How does a binder grip a site rich in glycines and small polar side chains, with few large greasy groups? That is the problem posed by this target, a cupin from Actinomycetes, possibly one domain of a larger protein. The binder is a nanobody.

Target: MATTPAIPADSIRVGDSRTLRFEGAPHGSNVSFFLVTSGPGQGPGLHRHPYDETWTILEGEATIVVGEDSFVARAGDTAVAPADAWHRFTNTGTGTLRIVCIHASPVMIQEFAEQS

Starting nanobody: QVQLVESGGGLVQAGGSLRLSCAASGYTDSIDAMGWFRQAPGKEREGVAAMLFFFNLTLYADSVKGRFTISRDKGKNTVYLQMDSLKPEDTATYYCAADTGKPNYDGWDHWGQGTQVTVSS

Predicted complex (target, then binder):
Amino acid sequence: MATTPAIPADSIRVGDSRTLRFEGAPHGSNVSFFLVTSGPGQGPGLHRHPYDETWTILEGEATIVVGEDSFVARAGDTAVAPADAWHRFTNTGTGTLRIVCIHASPVMIQEFAEQS
Amino acid sequence: QVQLVESGGGLVQAGGSLRLSCAASGYTDSIDAMGWFRQAPGKEREGVAAMLFFFNLTLYADSVKGRFTISRDKGKNTVYLQMDSLKPEDTATYYCAADTGKPNYDGWDHWGQGTQVTVSS
């Protein structure tokens, strides 16, 4: 029996992490997102999507890389990676980073760069 | 797979120094960052120092800045934590960690067994 109330955070948590992962397709939404809570030095390595990704910083700061560009984003800032651009972000501050990573797709598709 | 082995812990009087070592072995070319964390009994694990290789950047907790120094050897397989001016509140199990840019976003993906540092007053 489907319900329309808020989706509980625990139901979209990634394992034991503080990261929430929402895929829109089962819920009739055209977007997906991660809500990431990370400590200093943490963040994904280079990856890309066949759609754009939008970041909004809620707390702290992150260094964001998109293609050849690198910049710092802080609470309140928004940034975009276009479709197919290689990108990453890392908490290069000293406190907690909270960041929403919005994927312009109901299904998450990620290709991580090969290591080595 | 990456294996991390810490050494150098022990008992020291307040004001003293210790040097921790962390040797990485296995598939070390994938390591994007290495760092030191600590956990005292009844407390949450906290970051102490980190070296972010992609950004060529070092980070320190405010509580250790100026007293602790993270470094690595020229082979890039071993990192060190030089701990000077030690205080009783530095007493903890110290863990080495490595991150390979894994997709889960909020954790370091390889951890050592920990080494005990005890600072007596």

All structures here are modelled, and every gain or loss in binding reflects a computed assessment of the interface, not a measurement. Numbering runs sequentially along each chain. Changes are always in the nanobody's binding loops (CDRs), and the residues they touch are the target's. Each step is compared with the reference, the best design so far.

## Step 1

CDR2's Phe54 rests against target Val65 and Arg88. What does phenylalanine 54 to tyrosine do?

Prediction: The change is harmless but is not kept. Tyrosine retains both contacts and adds Leu46, suggesting room for a hydroxyl but no need for one.

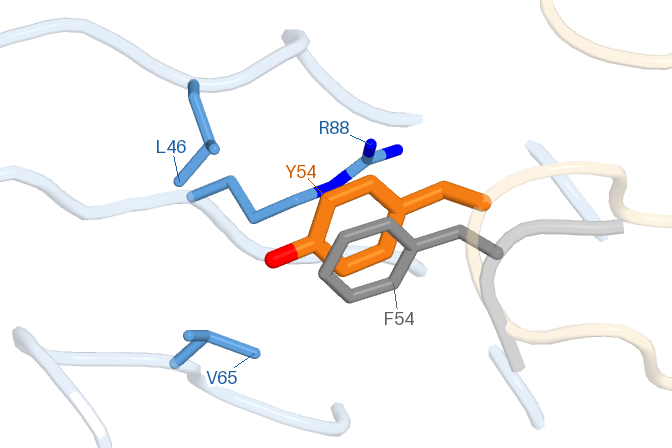
Phenylalanine 54 to tyrosine near Leu46, Val65 and Arg88, with old side chains gray, new ones orange and target residues blue. Throughout, dashed lines are the polar contacts of just the one model drawn; a bond that most other predictions lack is treated as absent in the text.

## Step 2

CDR1's Ser30 only grazes target Gln115. Does serine 30 to glycine matter?

Prediction: Predicted affinity falls, and no reliable pose emerges. So faint a contact cannot explain this; glycine may loosen the loop.

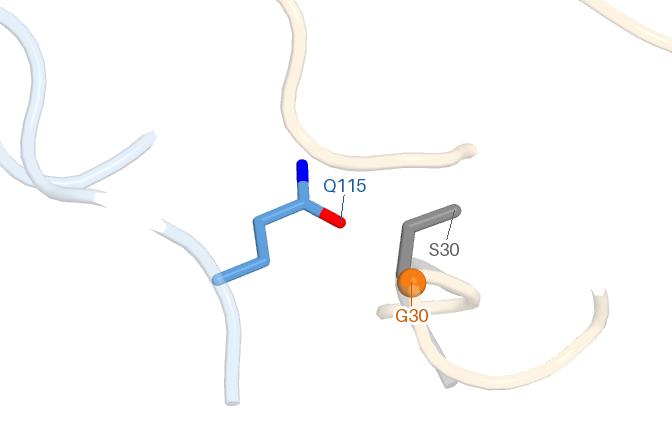
Serine 30 to glycine, with target Gln115.

## Step 3

In CDR3, Gly101 hydrogen-bonds backbone to backbone with target Gly45, while Asp106 bonds to Arg18, Thr19 and Gln42. What follows from glycine 101 to alanine with aspartate 106 to glycine?

Prediction: The design ranks far lower, without a dependable pose. A methyl could crowd the backbone pairing, and glycine removes the carboxylate; either might be responsible.

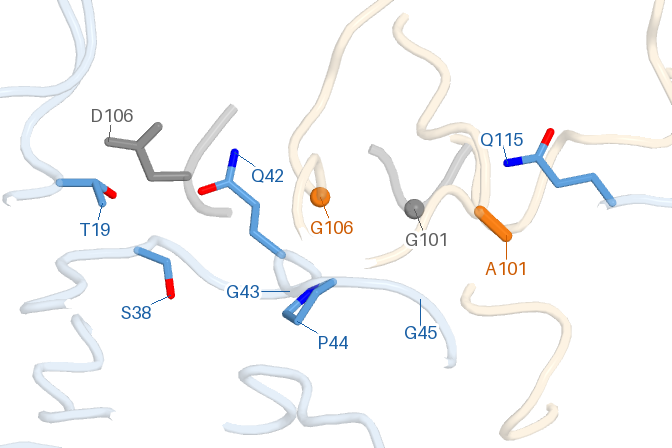
Glycine 101 to alanine and aspartate 106 to glycine, laid onto the earlier pose near Thr19, Gln42 and Gly45.

## Step 4

CDR1's Ala33 has no steady contact, and CDR2's Leu57 lies against target Thr92. How do alanine 33 to threonine and leucine 57 to lysine fare?

Prediction: Predicted binding is improved, making this the reference. Thr33 brushes Gly41 and Lys57 barely reaches Thr92. Elsewhere, binder Asp106 gains a salt bridge to Arg18 and binder Gly107 a backbone bond to Gln42, so the benefit may be indirect.

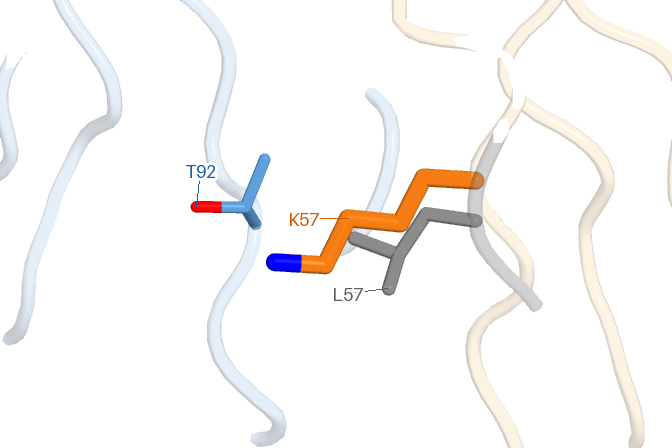
Leucine 57 to lysine beside target Thr92.

## Step 5

CDR3's Lys102 leans on target Phe112. What about lysine 102 to arginine?

Prediction: Predicted binding is essentially unchanged, and lysine stays. Arginine makes the same contact, as might be expected of another long, positive side chain.

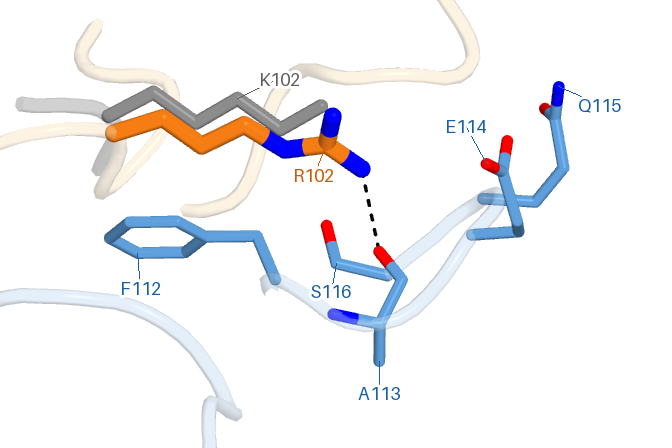
Lysine 102 to arginine near target Phe112 and Ala113.

## Step 6

CDR2's Phe55 covers target Thr63, Val65 and Thr90, and Asp106 pairs with Arg18. What comes of phenylalanine 55 to tyrosine with aspartate 106 to glutamate?

Prediction: The variant ranks lower. Tyr55 hydrogen-bonds to Thr90 but leaves Val65. Glu106 keeps the salt bridge, while binder Gly107 loses its bond to Gln42. The larger side chains may shift the fit despite adding hydrogen bonds.

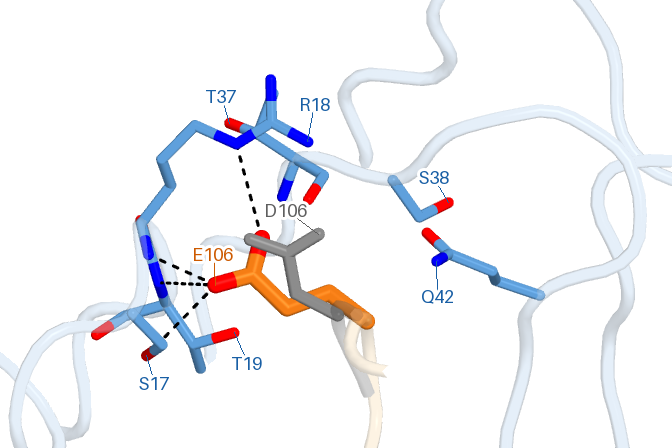
Aspartate 106 to glutamate among target Ser17, Arg18, Thr19 and Gln42.

## Step 7

CDR2's Leu59 contacts target Pro40 and Thr92, and Lys102 contacts Phe112. How does the design take leucine 59 to serine with lysine 102 to valine?

Prediction: Predicted affinity falls sharply, leaving the pose uncertain. Both side chains shorten, perhaps weakening packing in two places.

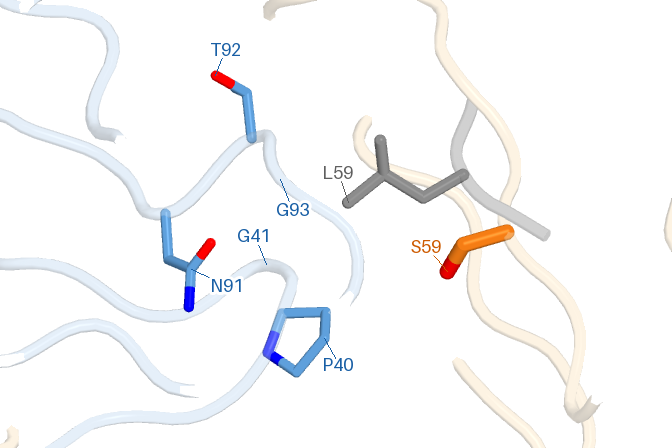
Leucine 59 to serine near target Pro40 and Thr92.

## Step 8

CDR1's Asp29 hardly touches target Gln115. Does aspartate 29 to serine make a difference?

Prediction: The change is predicted to be helpful and enters the reference. Serine is just as peripheral, so contacts offer no explanation; shedding the charge or altering the loop's shape might help.

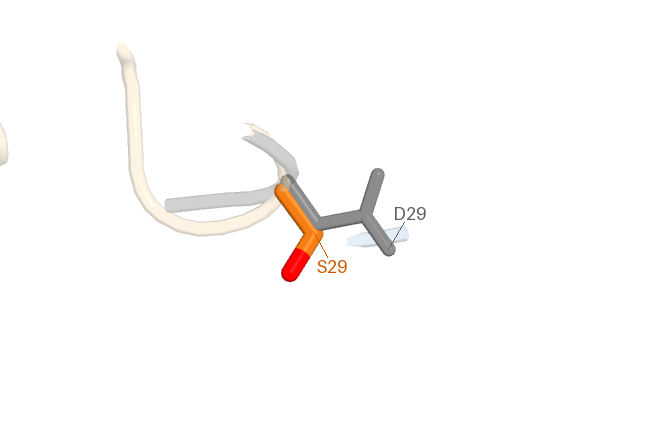
Aspartate 29 to serine, with no target residue close enough to draw.

## Step 9

CDR2's Leu52 sits on target Gly41 and Thr90, and Asp106 holds Arg18. What results from leucine 52 to alanine with aspartate 106 to asparagine?

Prediction: Predicted binding is greatly reduced. Ala52 scarcely reaches Thr90, and Asn106 leaves Arg18 to skim Val14, Gly15 and Asp16. Lost bulk and lost charge are both plausible causes.

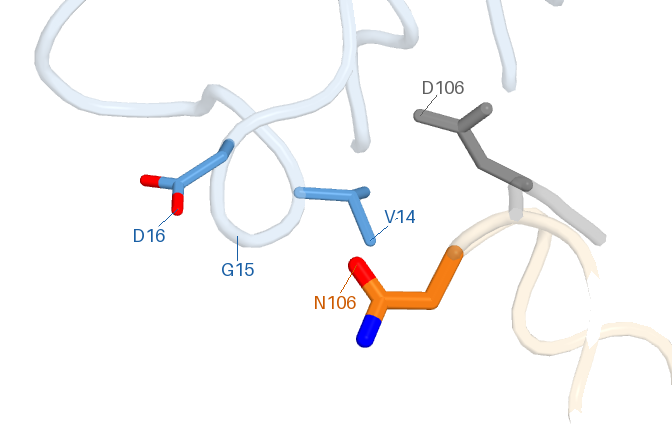
Aspartate 106 to asparagine near target Val14, Gly15 and Asp16, with the old binder laid onto the new pose.

## Step 10

Lys102 now just brushes target Phe112, and neighbouring Pro103 has no steady contact. What happens with lysine 102 to arginine plus proline 103 to glycine?

Prediction: Predicted affinity rises, and this becomes the reference. Arg102 lies against Phe112 and hydrogen-bonds to the Ala113 backbone. Binder Tyr105 trades its bond to Gln110 for a backbone bond to Ser38. Since arginine alone was neutral earlier, contact-free Gly103 may let the loop resettle.

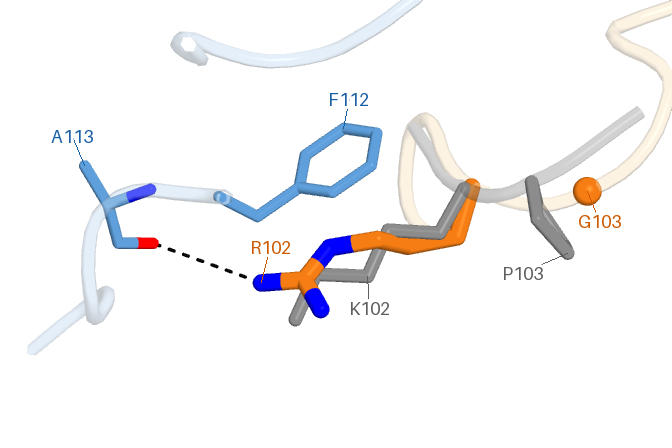
Lysine 102 to arginine and proline 103 to glycine, near target Phe112 and Ala113.

## Step 11

Arg102 engages target Phe112 and Ala113, and CDR3's Gly107 bonds through its backbone to Gln42. How do arginine 102 to valine and glycine 107 to alanine compare?

Prediction: Together they are predicted to be harmful. Val102 still meets Phe112 but loses the Ala113 bond, and Ala107 only grazes Gln42. Either lost bond could contribute.

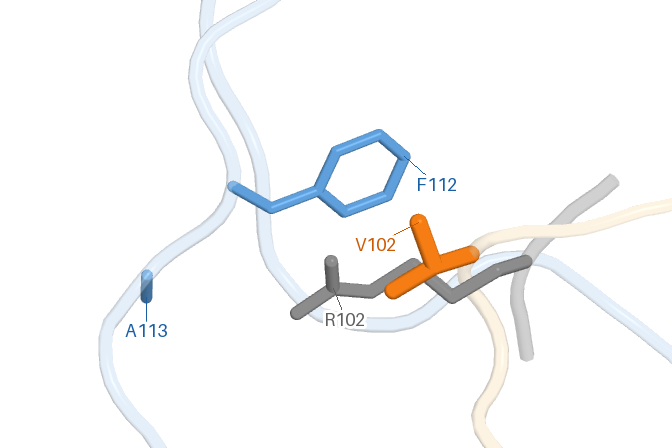
Arginine 102 to valine beside target Phe112 and Ala113.

## Step 12

Lys57 makes glancing contact with target Thr92. What does lysine 57 to arginine bring?

Prediction: It ranks about level, so the reference stands. Arginine packs against Thr92, while binder Leu52 loses Thr90, possibly an even trade.

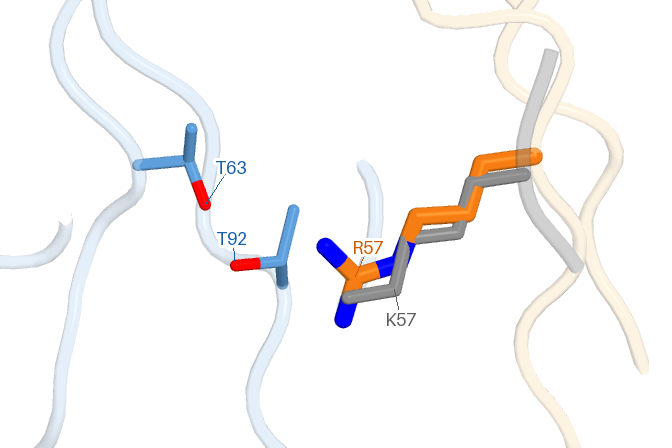
Lysine 57 to arginine near target Thr63 and Thr92.

## Step 13

Ser30 now lacks a steady partner, while Phe55 spans target Thr63, Val65, Arg88 and Thr90. What is the effect of serine 30 to histidine with phenylalanine 55 to isoleucine?

Prediction: The design ranks much lower. His30 finds no partner, and Ile55 keeps only Thr63. A flat ring probably covers these strands better, though position 30 has also proved sensitive.

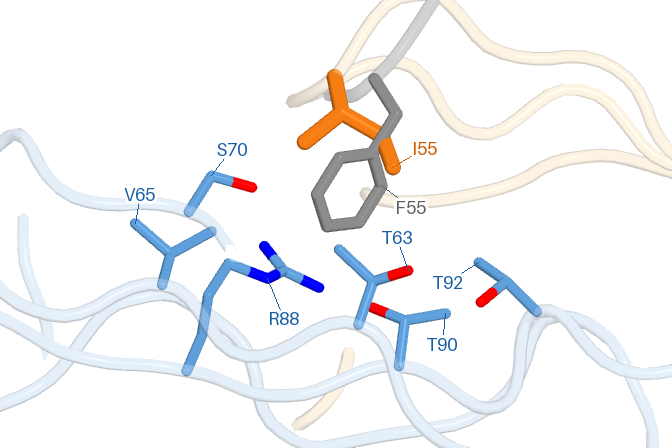
Phenylalanine 55 to isoleucine near target Thr63, Val65, Arg88 and Thr90.

## Step 14

Ser29 skims target Gln115. CDR3's Asn104 nestles against Val14, Ser17 and Thr19, with a backbone bond to Thr19. What do serine 29 to arginine and asparagine 104 to glycine do?

Prediction: Predicted binding is reduced. Arg29 has no steady contact, and Gly104 retains only the backbone bond. The missing asparagine packing may be the cost.

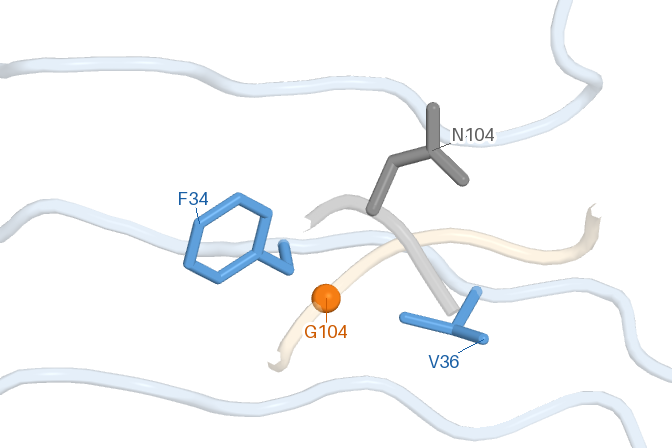
Asparagine 104 to glycine, with target Phe34 and Val36 and the old binder laid onto the new pose.

## Step 15

Leu52 contacts target Gly41 and Thr90, while CDR3's Asp99 barely meets Gln42. How about leucine 52 to methionine with aspartate 99 to leucine?

Prediction: Predicted affinity falls. Met52 swaps Thr90 for Thr92. Leu99 settles against Gln42 as binder Trp108 loses that contact, so the new packing may merely displace the old.

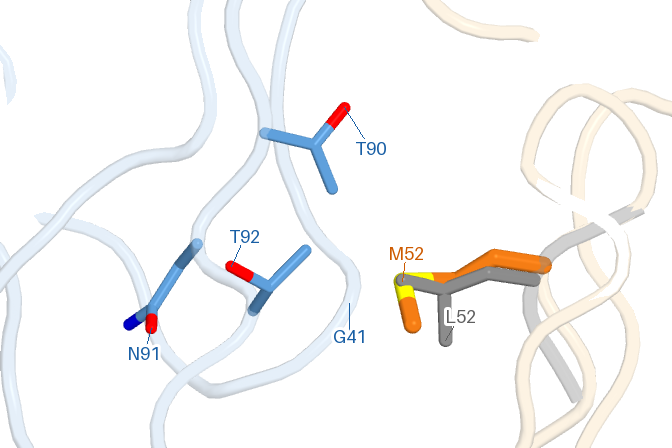
Leucine 52 to methionine near target Gly41, Thr90 and Thr92.

## Step 16

Lys57 grazes target Thr92, and Asp106 touches Ser17 and Thr37 while bridging to Arg18. What follows from lysine 57 to phenylalanine with aspartate 106 to serine?

Prediction: The pair is predicted to be very harmful. Phe57 remains marginal, and Ser106 makes only a hydrogen bond to Thr19. Losing the salt bridge is a likely contributor.

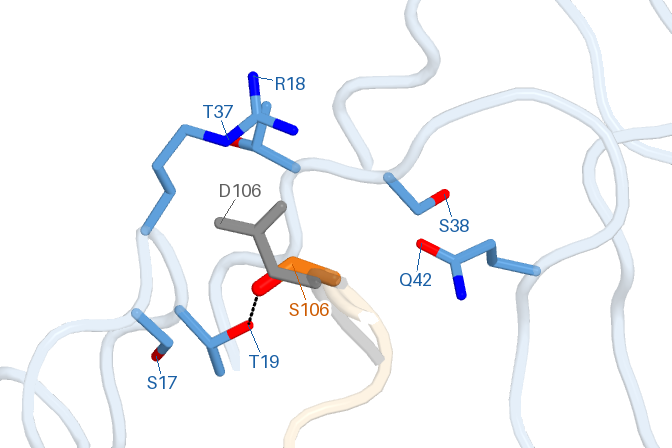
Aspartate 106 to serine near target Ser17, Arg18 and Thr19.

## Step 17

Phe54 contacts target Val65 and Arg88, and Leu59 contacts Pro40 and Thr92. Where do phenylalanine 54 to proline and leucine 59 to methionine leave the design?

Prediction: It ranks far lower. Met59 preserves both contacts, whereas Pro54 loses Val65. Suspicion falls on proline, which removes the ring and constrains the backbone, though it is not tested alone.

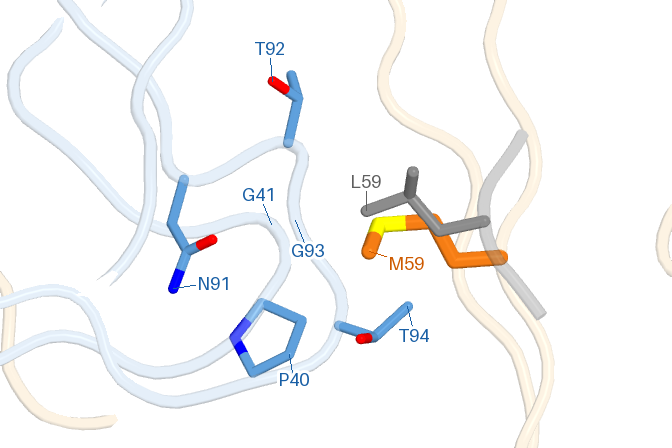
Leucine 59 to methionine near target Pro40 and Thr92.

## Step 18

CDR1's Asp32 forms a salt bridge with target Arg88, and Gly101 pairs with Gly45. What comes of aspartate 32 to tryptophan with glycine 101 to methionine?

Prediction: Predicted affinity falls steeply, with no trustworthy pose. Tryptophan cannot supply the charge, and methionine may obstruct the close backbone approach.

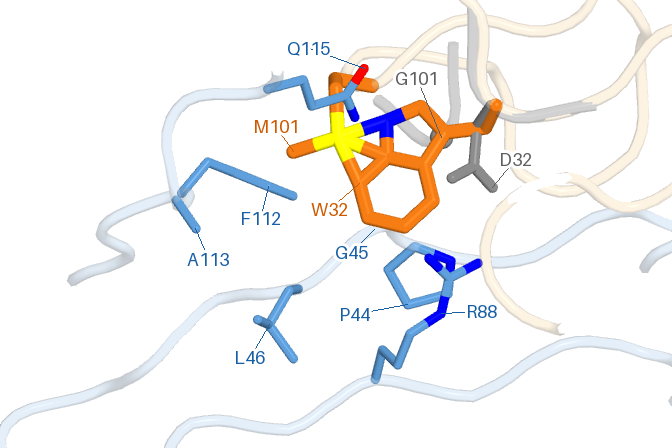
Aspartate 32 to tryptophan and glycine 101 to methionine, laid onto the earlier pose near target Gly45 and Arg88.

## Step 19

Leu52 rests on target Gly41 and Thr90, and Gly107 bonds to Gln42. How do leucine 52 to phenylalanine and glycine 107 to tyrosine fare?

Prediction: Predicted binding is much reduced, and the pose is unresolved. Either ring may be too bulky beside this target loop.

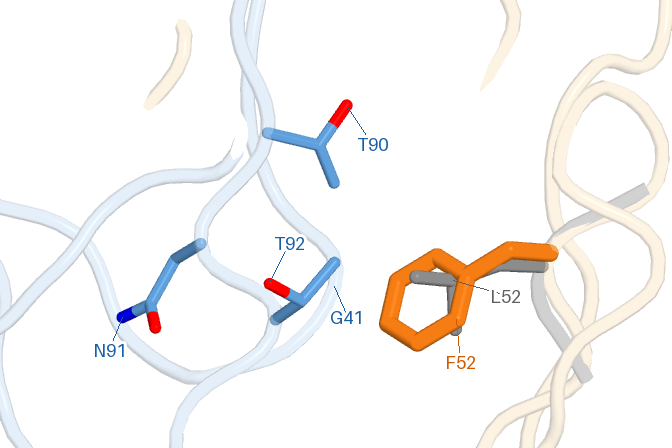
Leucine 52 to phenylalanine near target Gly41 and Thr90.

## What the target wants

The best design comes from step 10 and ranks far above the start, with a confidently modelled interface. It carries aspartate 29 to serine, alanine 33 to threonine, leucine 57 to lysine, lysine 102 to arginine and proline 103 to glycine.

Final nanobody: QVQLVESGGGLVQAGGSLRLSCAASGYTSSIDTMGWFRQAPGKEREGVAAMLFFFNKTLYADSVKGRFTISRDKGKNTVYLQMDSLKPEDTATYYCAADTGRGNYDGWDHWGQGTQVTVSS

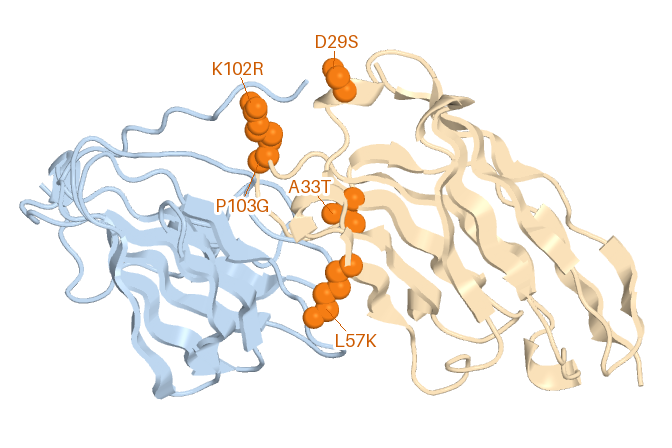
The final complex, with the target pale blue, the binder pale orange and changed side chains as orange spheres.

The predictions favor two binder aspartates: Asp32 facing target Arg88, and Asp106 facing target Arg18. In CDR2, they favor aromatic rings at 54 and 55 over the target strands around Val65, and leucines at 52 and 59 against the Pro40–Gly41 loop, Thr90 and Thr92. Binder Thr33 adds a hydrogen bond to the target's Gly41 backbone.

In CDR3, they favor glycines at 101 and 107 for backbone bonds to target Gly45 and Gln42, and Arg102, alongside Gly103, reaching target Phe112 and Ala113. Binder Asn104, Tyr105 and Trp108 complete the interface, against target Thr19, Val36 and Gln42 respectively.

The predictions argue against removing either anchoring charge, losing the CDR2 rings, resizing Leu52, adding bulk at 101 or 107, or replacing Ser30. Most of these warnings come from paired changes, so the share due to any one residue remains an inference.